# A nanobody against a bacterial CRM domain-containing protein

Target, a bacterial CRM domain-containing protein: MPLTPKQKQTLKAQAHALHPIVLIGNNGFTDNVKKEIETGLEAHELIKIRMQQTDRESRKETFKMICDTVHAEAIQLVGKVGILYRESARKNKVKK

Starting nanobody, numbered sequentially along the chain: QVQLVESGGGLVQAGGSLRLSCAASGRTFSKYIMAWFRQAPGKEREFVAAVSRNGVKIYADSVKGRFTISRDNAKNTVFLQMNSLKPEDTAVYYCAAVDFEFNFLSTDRYRYWGQGTQVTVSS

Backbone model:
């Protein structure tokens, strides 16, 4: 089920204190970056990433393609920082 | 409306190369994410590669390092360079277009599809 606007707002608030755990550098969205993002989403569900690209449209395109690739909800993109969310199978087992 | 026509398929020996082209008609080509999918006999259509409007490229794991997608917005054309071909790459290859807001991995969201081009890799 897609997140409601209220759920997204709650996740934005929770993300405020997070530090970026993945840097998207000059090499872009590499296999290593994808693996780091997947690992982070499985462990934490809600993660923050940082993109070095200077052009706003390039950051928007990259963030969108990342979220699609890893099947994550795009929670927020502010400046060079993207916040994404995906329920973890590990954490879902505990809650169910 | 967008029409997509693939070309460049054929028969090639394992280890060989082919270059597929997809010509798009329509004034709005540059606003779509463009992708290649393939379908082998008896299998479901599967994602191969996508390129975003400004050139962000995503590949299926099975083709990374061997295939390269590219687009030329001025010529309304998307390409798939296929190197180190394997018999497992044998399939009909389809060019497709999806609006940016949809997930490019969601096959059912693709509004426009080409008719396909056969690629056959013999060992």
């Amino acid at each position: 089920m897609p997140l409601t606007p209220k759920q997204k707002q709650t996740l934005k608030a929770q993300a405020h204190a997070l530090h970026p755990i993945v840097l998207i550098g000059n090499n872009g969205f590499t296999d290593n970056v994808k693996k780091e993002i997947e690992t982070g989403l499985e462990a934490h569900e809600l993660i923050k990433i940082r993109m070095q690209q200077t052009d706003r449209e390039s950051r928007k395109e990259t963030f969108k393609m990342i979220c699609d690739t890893v099947h994550a909800e795009a929670i927020q993109l502010v400046g060079k920082v993207g916040i994404l969310y995906r329920e973890s199978a590990r954490k879902n087992k505990v809650k169910k | 409306q967008v029409q997509l026509v693939e070309s460049g398929g054929g028969l090639v020996q394992a280890g060989g190369s082919l270059r597929l082209s997809c010509a798009a008609s329509g004034r709005t080509f540059s606003k779509y994410i463009m992708a290649w999918f393939r379908q082998a006999p008896g299998k479901e259509r599967e994602f191969v590669a996508a390129v975003s409007r400004n050139g962000v490229k995503i590949y299926a794991d099975s083709v990374k390092g061997r295939f390269t997608i590219s687009r030329d917005n001025a010529k309304n054309t998307v390409f798939l360079q296929m190197n180190s071909l394997k018999p497992e790459d044998t399939a009909v290859y389809y060019c497709a277009a999806v609006d940016f807001e949809f997930n490019f991995l969601s096959t059912d969201r693709y509004r426009y599809w080409g008719q396909g081009t056969q690629v056959t890799v013999s060992s």

All complexes here are computer models, and all binding outcomes are predictions drawn from them rather than measurements.

## The CDR2 loop

Problem: The binder's Arg53 makes a salt bridge, a backbone hydrogen bond and packing contacts with target Glu61, which Asn54 also touches. How do p.Arg53Tyr and p.Asn54Lys fare together?

Solution: The variant scores above the start and becomes the baseline, the design that further swaps build on. Tyr53 only grazes Glu61, but Lys54 forms a salt bridge with target Asp55, packs against Glu57 and Glu61, and makes a backbone hydrogen bond with Glu61. The binder's Ser52 shifts its packing from target Met65 to Glu61. Lysine plausibly suits this acidic patch, though neither swap can be credited alone.

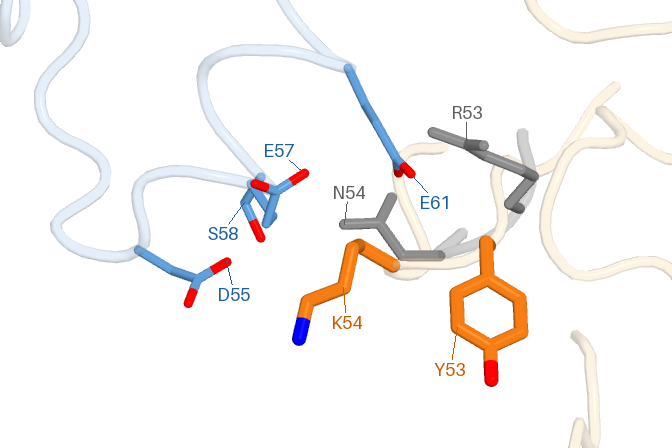
The swaps p.Arg53Tyr and p.Asn54Lys, with old side chains gray, new ones orange, and target Asp55, Glu57, Ser58 and Glu61 blue. Throughout, dashed lines are the polar contacts of just the one model drawn; the discussion ignores those that don't recur across predictions.

## CDR3 beside target Lys64

Problem: The binder's Phe102 has a backbone hydrogen bond with target Lys64. What does p.Phe102Gln do?

Solution: It is predicted to be neutral, so the baseline stays. Gln102 keeps the bond, which suggests the ring matters little. The binder's Asn103 loses its hydrogen bond to the backbone of target Asp68 at no evident cost.

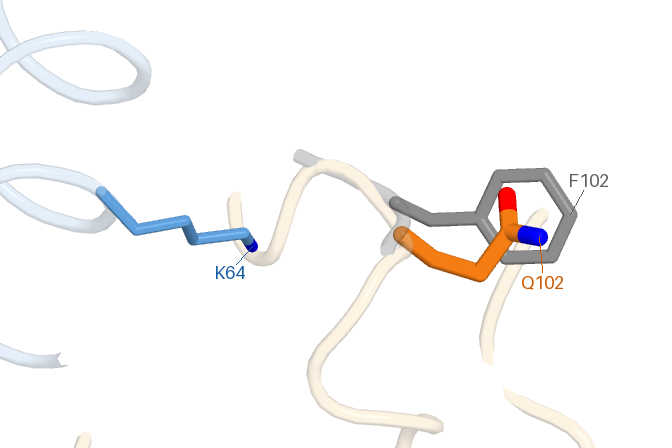
The swap p.Phe102Gln beside target Lys64.

Problem: The binder's Glu101 only brushes target Lys64. What follows from p.Glu101Ala?

Solution: The variant scores far below the baseline and cannot be placed reliably on the target. So faint a contact does not explain this; glutamate may shape the loop or attract the lysine from a distance.

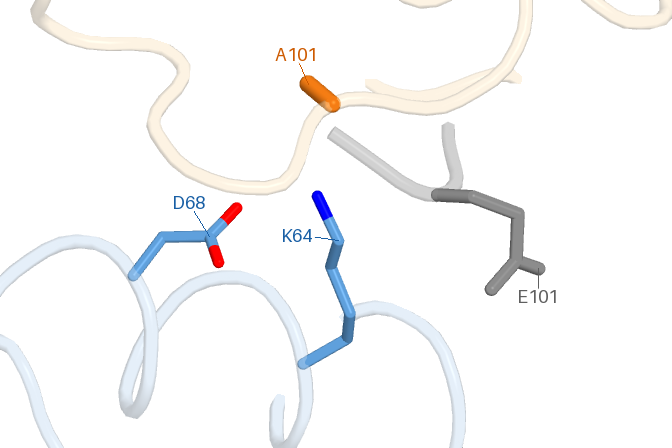
The swap p.Glu101Ala, overlaid on the baseline pose, near target Lys64 and Asp68.

## CDR2 beside target Met65 and Glu61

Problem: The binder's Ala50, at the base of CDR2, lies just within reach of target Met65. How does p.Ala50Leu compare?

Solution: It is far inferior by the score, and its docking is uncertain. Leucine may be too bulky here, crowding Met65 or the binder's own side chains.

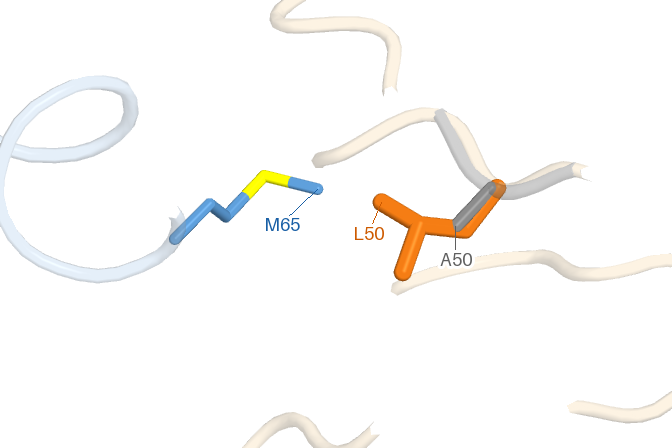
The swap p.Ala50Leu, overlaid on the baseline pose, near target Met65.

Problem: The binder's Tyr53 makes only glancing contact with target Glu61. What happens with p.Tyr53Gly?

Solution: The swap is predicted to be strongly deleterious. Gly53 still grazes Glu61, but the binder's Ile33 (CDR1) leaves target Met65, and Lys54 loses its bridge to target Asp55. A large side chain at 53 may steady the surrounding loops, which flexible glycine cannot do.

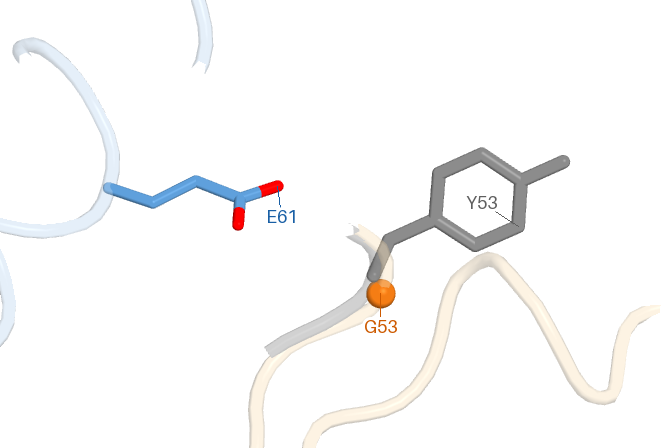
The swap p.Tyr53Gly beside target Glu61.

## CDR3 around target Asp68

Problem: The binder's Asn103 packs against target Asp68 and hydrogen-bonds to its backbone. What is the effect of p.Asn103Thr?

Solution: The score falls far below the baseline's, and no dependable complex emerges. Threonine is polar too, but its branch next to the backbone may not fit the loop's shape.

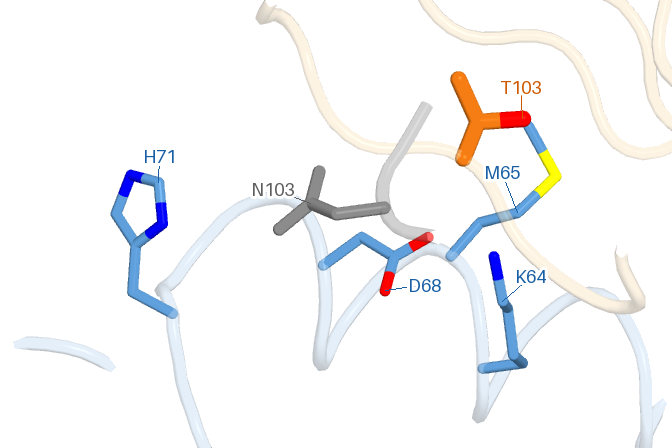
The swap p.Asn103Thr, overlaid on the baseline pose, near target Lys64, Met65, Asp68 and His71.

Problem: The binder's Phe104 rests on target Met65 and Asp68, with a backbone hydrogen bond to Asp68. How does p.Phe104Leu do?

Solution: By the score it is far inferior, with no trustworthy placement. Leucine is also hydrophobic, so the ring's size and flat face probably matter against this helix.

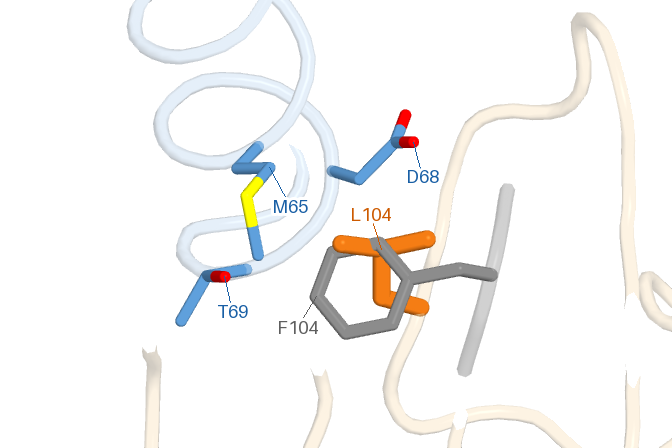
The swap p.Phe104Leu beside target Met65, Asp68 and Thr69.

## The tip of CDR2

Problem: The binder's Lys54 bridges to target Asp55 and touches Glu57 and Glu61, while Val56 lies against target Glu61, Thr62 and Met65. What comes of p.Lys54Gly with p.Val56Ile?

Solution: The pair scores level with the baseline and is not kept. Gly54 retains only the backbone hydrogen bond with Glu61, Ile56 touches the same residues as valine, and the binder's Asn103 loses its hydrogen bond. Either the salt bridge is dispensable or isoleucine offsets its loss.

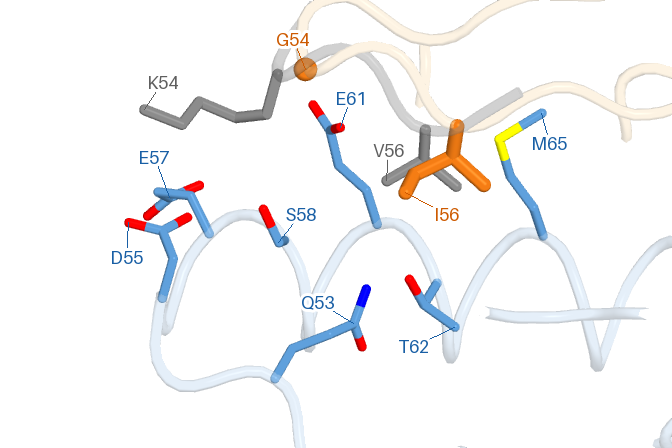
The swaps p.Lys54Gly and p.Val56Ile among target Asp55, Glu57, Glu61, Thr62 and Met65.

## CDR3 along the target helix

Problem: The binder's Phe100 packs against target Glu61 and Lys64, with a backbone hydrogen bond to Lys64, and Asn103 holds target Asp68. How do p.Phe100Leu and p.Asn103His fare?

Solution: Together they are predicted to be highly deleterious, leaving the binding mode unresolved. Leucine may cover less of the helix, or histidine may crowd Asp68; the effects cannot be separated.

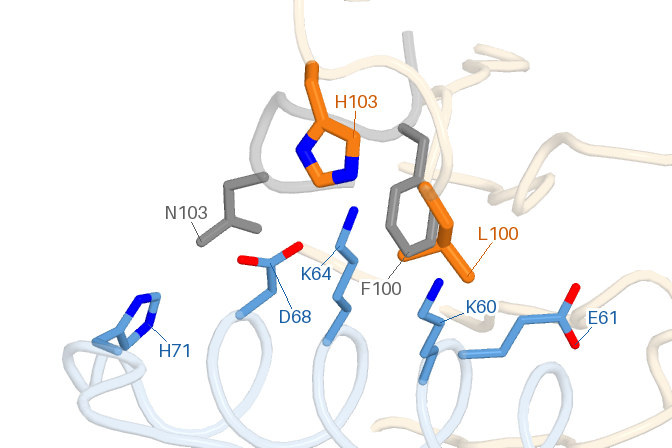
The swaps p.Phe100Leu and p.Asn103His near target Glu61, Lys64 and Asp68.

Problem: The binder's Glu101 skims target Lys64, and Asn103 is hydrogen-bonded to target Asp68. What about p.Glu101Val with p.Asn103Ala?

Solution: This variant scores far below the baseline and has no credible pose. Both positions have already responded badly to single swaps, so losing either polar side chain could be responsible.

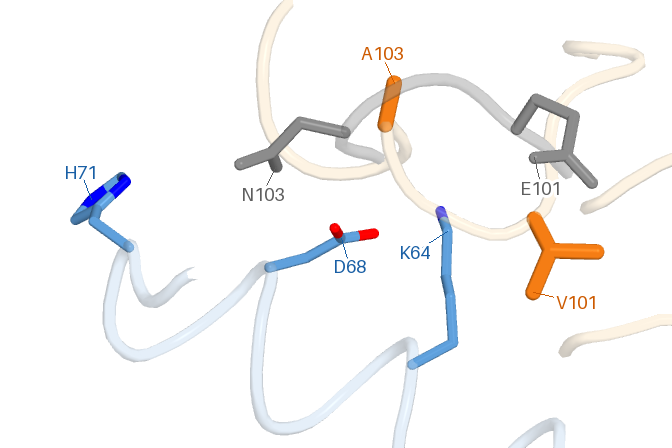
The swaps p.Glu101Val and p.Asn103Ala, overlaid on the baseline pose, near target Lys64, Asp68 and His71.

## The CDR2 turn and its neighbors

Problem: The binder's Gly55 scarcely reaches target Glu61. What does p.Gly55Thr change?

Solution: It proves far inferior by the score, and the binder's position becomes uncertain. The contact offers no explanation, but the turn may need backbone angles that glycine adopts easily and threonine resists.

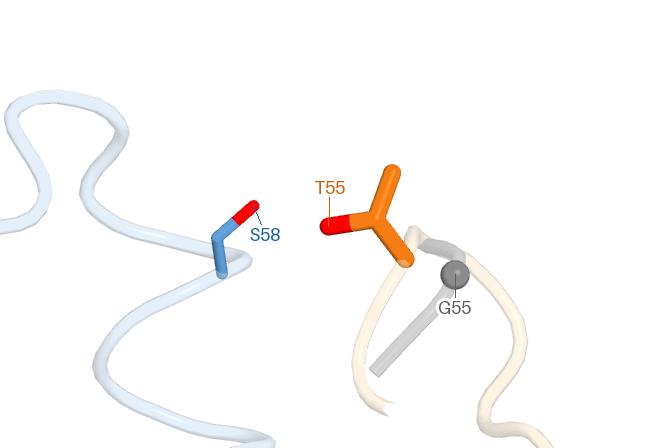
The swap p.Gly55Thr, overlaid on the baseline pose, near target Ser58.

Problem: The binder's Lys54 engages target Asp55, Glu57 and Glu61, while Asn103 in CDR3 meets target Asp68. How does p.Lys54Asn combine with p.Asn103Pro?

Solution: The combination scores far below the baseline, without a convincing complex. Asn54 was present in the starting design, so proline is the likelier culprit: it restricts the backbone and lacks an amide hydrogen.

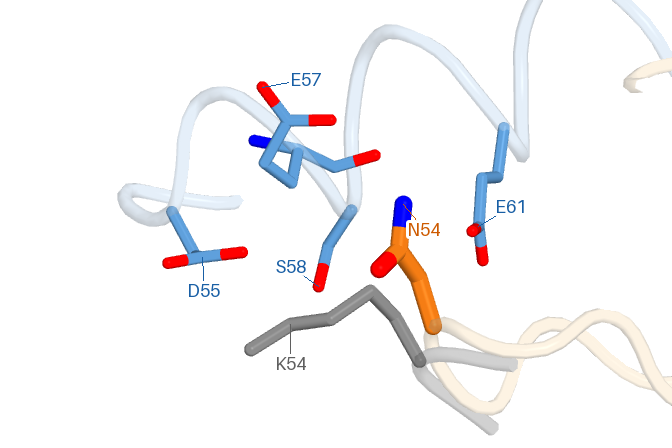
The swap p.Lys54Asn, overlaid on the baseline pose, near target Asp55, Glu57, Ser58 and Glu61.

Problem: The binder's Val56 sits against target Glu61, Thr62 and Met65. What results from p.Val56Met?

Solution: The swap is predicted to be beneficial, and this variant becomes the baseline. Met56 keeps Thr62 and Met65, gives up Glu61 and reaches target Phe29. Its longer, flexible side chain probably fills a hydrophobic patch that valine and isoleucine cover only partly.

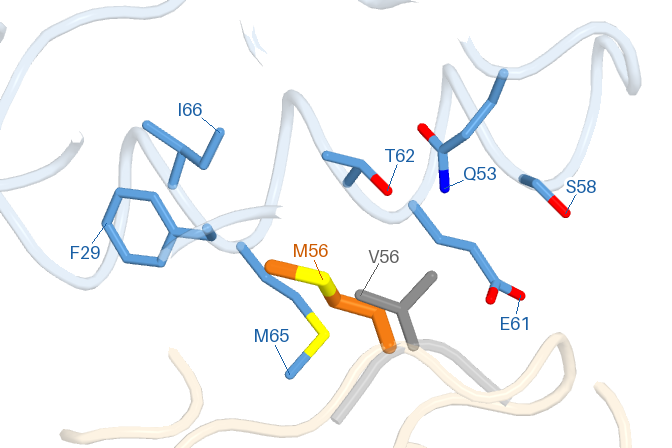
The swap p.Val56Met among target Phe29, Glu61, Thr62 and Met65.

## CDR3 and CDR2 across the charged helix face

Problem: In this baseline, the binder's Phe102 keeps its backbone hydrogen bond with target Lys64, and Asn103 simply packs against target Asp68. How do p.Phe102Leu and p.Asn103Asp compare?

Solution: The variant is inferior by the score. Leu102 preserves the bond and Asp103 the packing, but two negative charges now sit close together, so repulsion from Asp68 is a plausible cause.

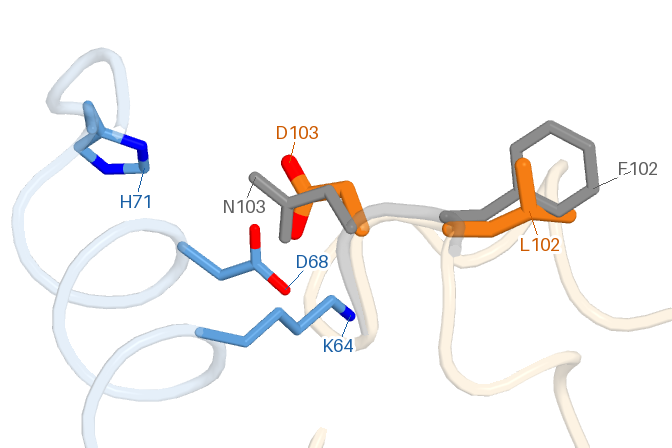
The swaps p.Phe102Leu and p.Asn103Asp near target Lys64, Asp68 and His71.

Problem: The binder's Phe100 covers target Glu61 and Lys64, and Asn103 touches target Asp68. What follows from p.Phe100Thr with p.Asn103Ile?

Solution: The pair is predicted to be severely deleterious, and the model settles on no reliable arrangement. Losing the ring could matter, as could another branched residue at 103, where threonine alone did badly.

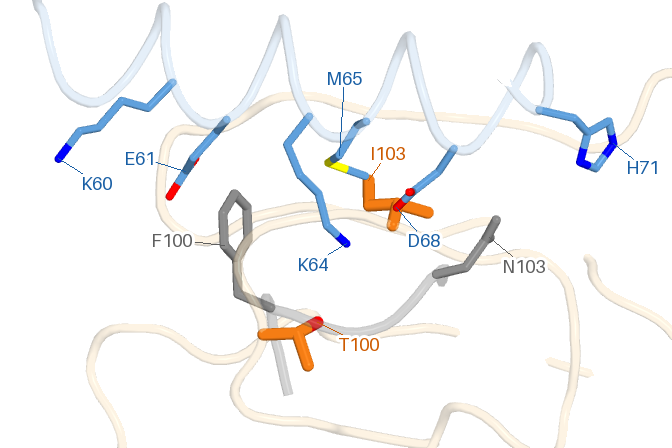
The swaps p.Phe100Thr and p.Asn103Ile, overlaid on the baseline pose, near target Glu61, Lys64 and Asp68.

Problem: The binder's Lys54 bridges to target Asp55 and touches Glu57, Ser58 and Glu61, while Phe102 bonds to target Lys64. What do p.Lys54Arg and p.Phe102Leu do?

Solution: They score about even with the baseline, which stays. Arg54 moves the salt bridge to Glu61 and leaves Ser58, but keeps its other contacts. Leu102 retains the backbone bond. The acidic patch seems to accept either positive side chain.

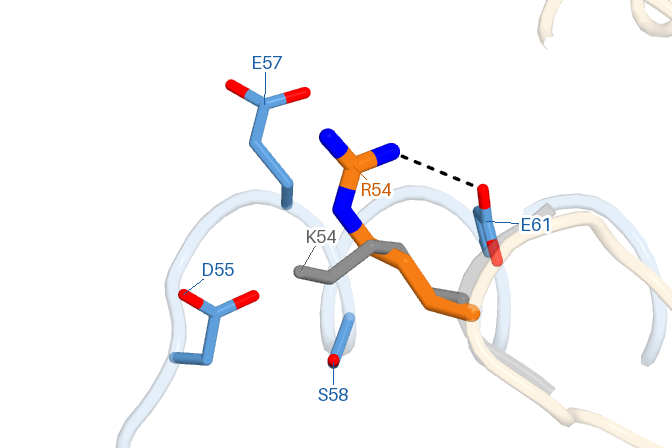
The swap p.Lys54Arg near target Asp55, Glu57, Ser58 and Glu61.

Problem: The binder's Asn103 lies against target Asp68. How does p.Asn103Asp fare alone?

Solution: It scores below the baseline. Asp103 still packs there, bringing like charges together, and the binder's Phe104 loses its backbone hydrogen bond with Asp68. Since the shape hardly changes, charge is the likely cause, and this swap could account for the earlier decline alongside Leu102.

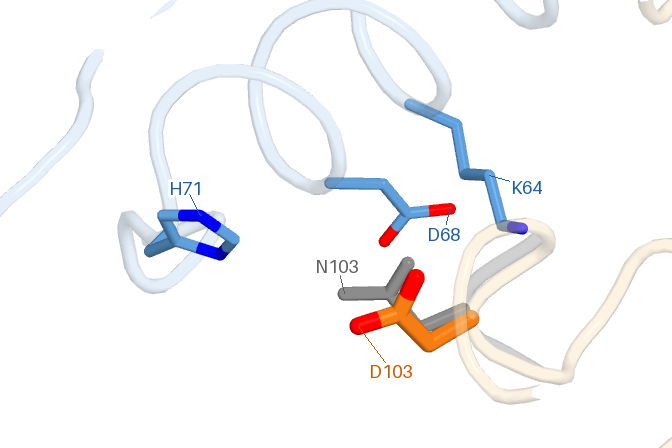
The swap p.Asn103Asp near target Lys64, Asp68 and His71.

Problem: The binder's Ser52 hydrogen-bonds to and packs against target Glu61, and Phe102 has its backbone bond with target Lys64. What happens with p.Ser52Glu and p.Phe102Leu?

Solution: The variant is far inferior by the score, and its placement is unreliable. Leu102 was tolerated alongside Arg54, so suspicion falls on Glu52, which replaces a small hydrogen-bond donor with a larger acid facing another acid.

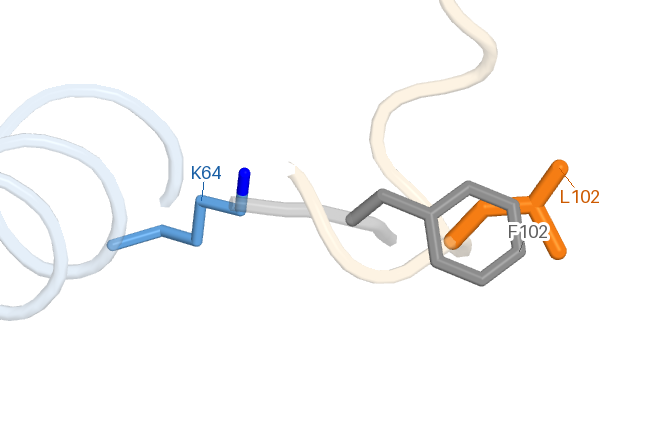
The swap p.Phe102Leu, overlaid on the baseline pose, near target Lys64.

## The whole interface

The best design carries p.Arg53Tyr, p.Asn54Lys and p.Val56Met. It scores far above the start, and its interface is predicted with confidence.

Final nanobody: QVQLVESGGGLVQAGGSLRLSCAASGRTFSKYIMAWFRQAPGKEREFVAAVSYKGMKIYADSVKGRFTISRDNAKNTVFLQMNSLKPEDTAVYYCAAVDFEFNFLSTDRYRYWGQGTQVTVSS

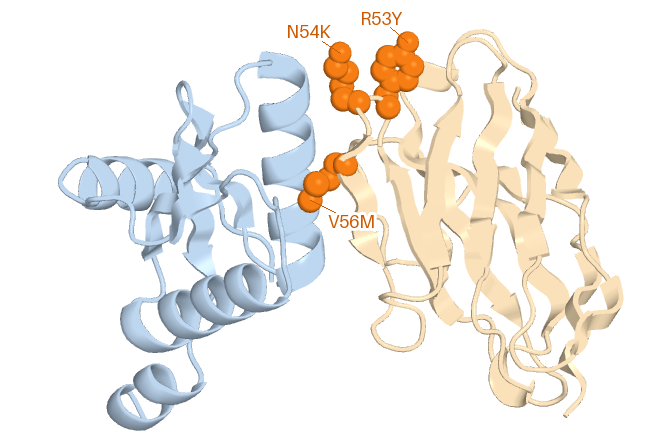
The final complex, with the target pale blue, the binder pale orange and the changed side chains as orange spheres.

Against the target's acidic Asp55, Glu57 and Glu61, the predictions favor a small hydrogen-bond donor at binder position 52, a substantial side chain at 53 and glycine at 55. Lysine or arginine suits 54, though a charge there may not be essential.

Over target Phe29, Thr62 and Met65, they favor long, hydrophobic methionine at binder position 56. The binder's Ile33 and Ile58 add packing, and nearby position 50 is best kept small. In the framework, the binder's Lys64 forms a salt bridge with target Asp31, a pairing no swap tests.

Along target Lys64 to Asp68, they favor keeping the binder's Glu101, Asn103 and aromatic Phe104. Phe100 also looks worth keeping, although it is never swapped alone. Position 102 bonds through its backbone and appears tolerant.

The predictions argue against acids facing target Glu61 or Asp68, against glycine at binder position 53, and against any tested replacement of Asn103. They also warn against treating a residue as free to change just because it hardly touches the target.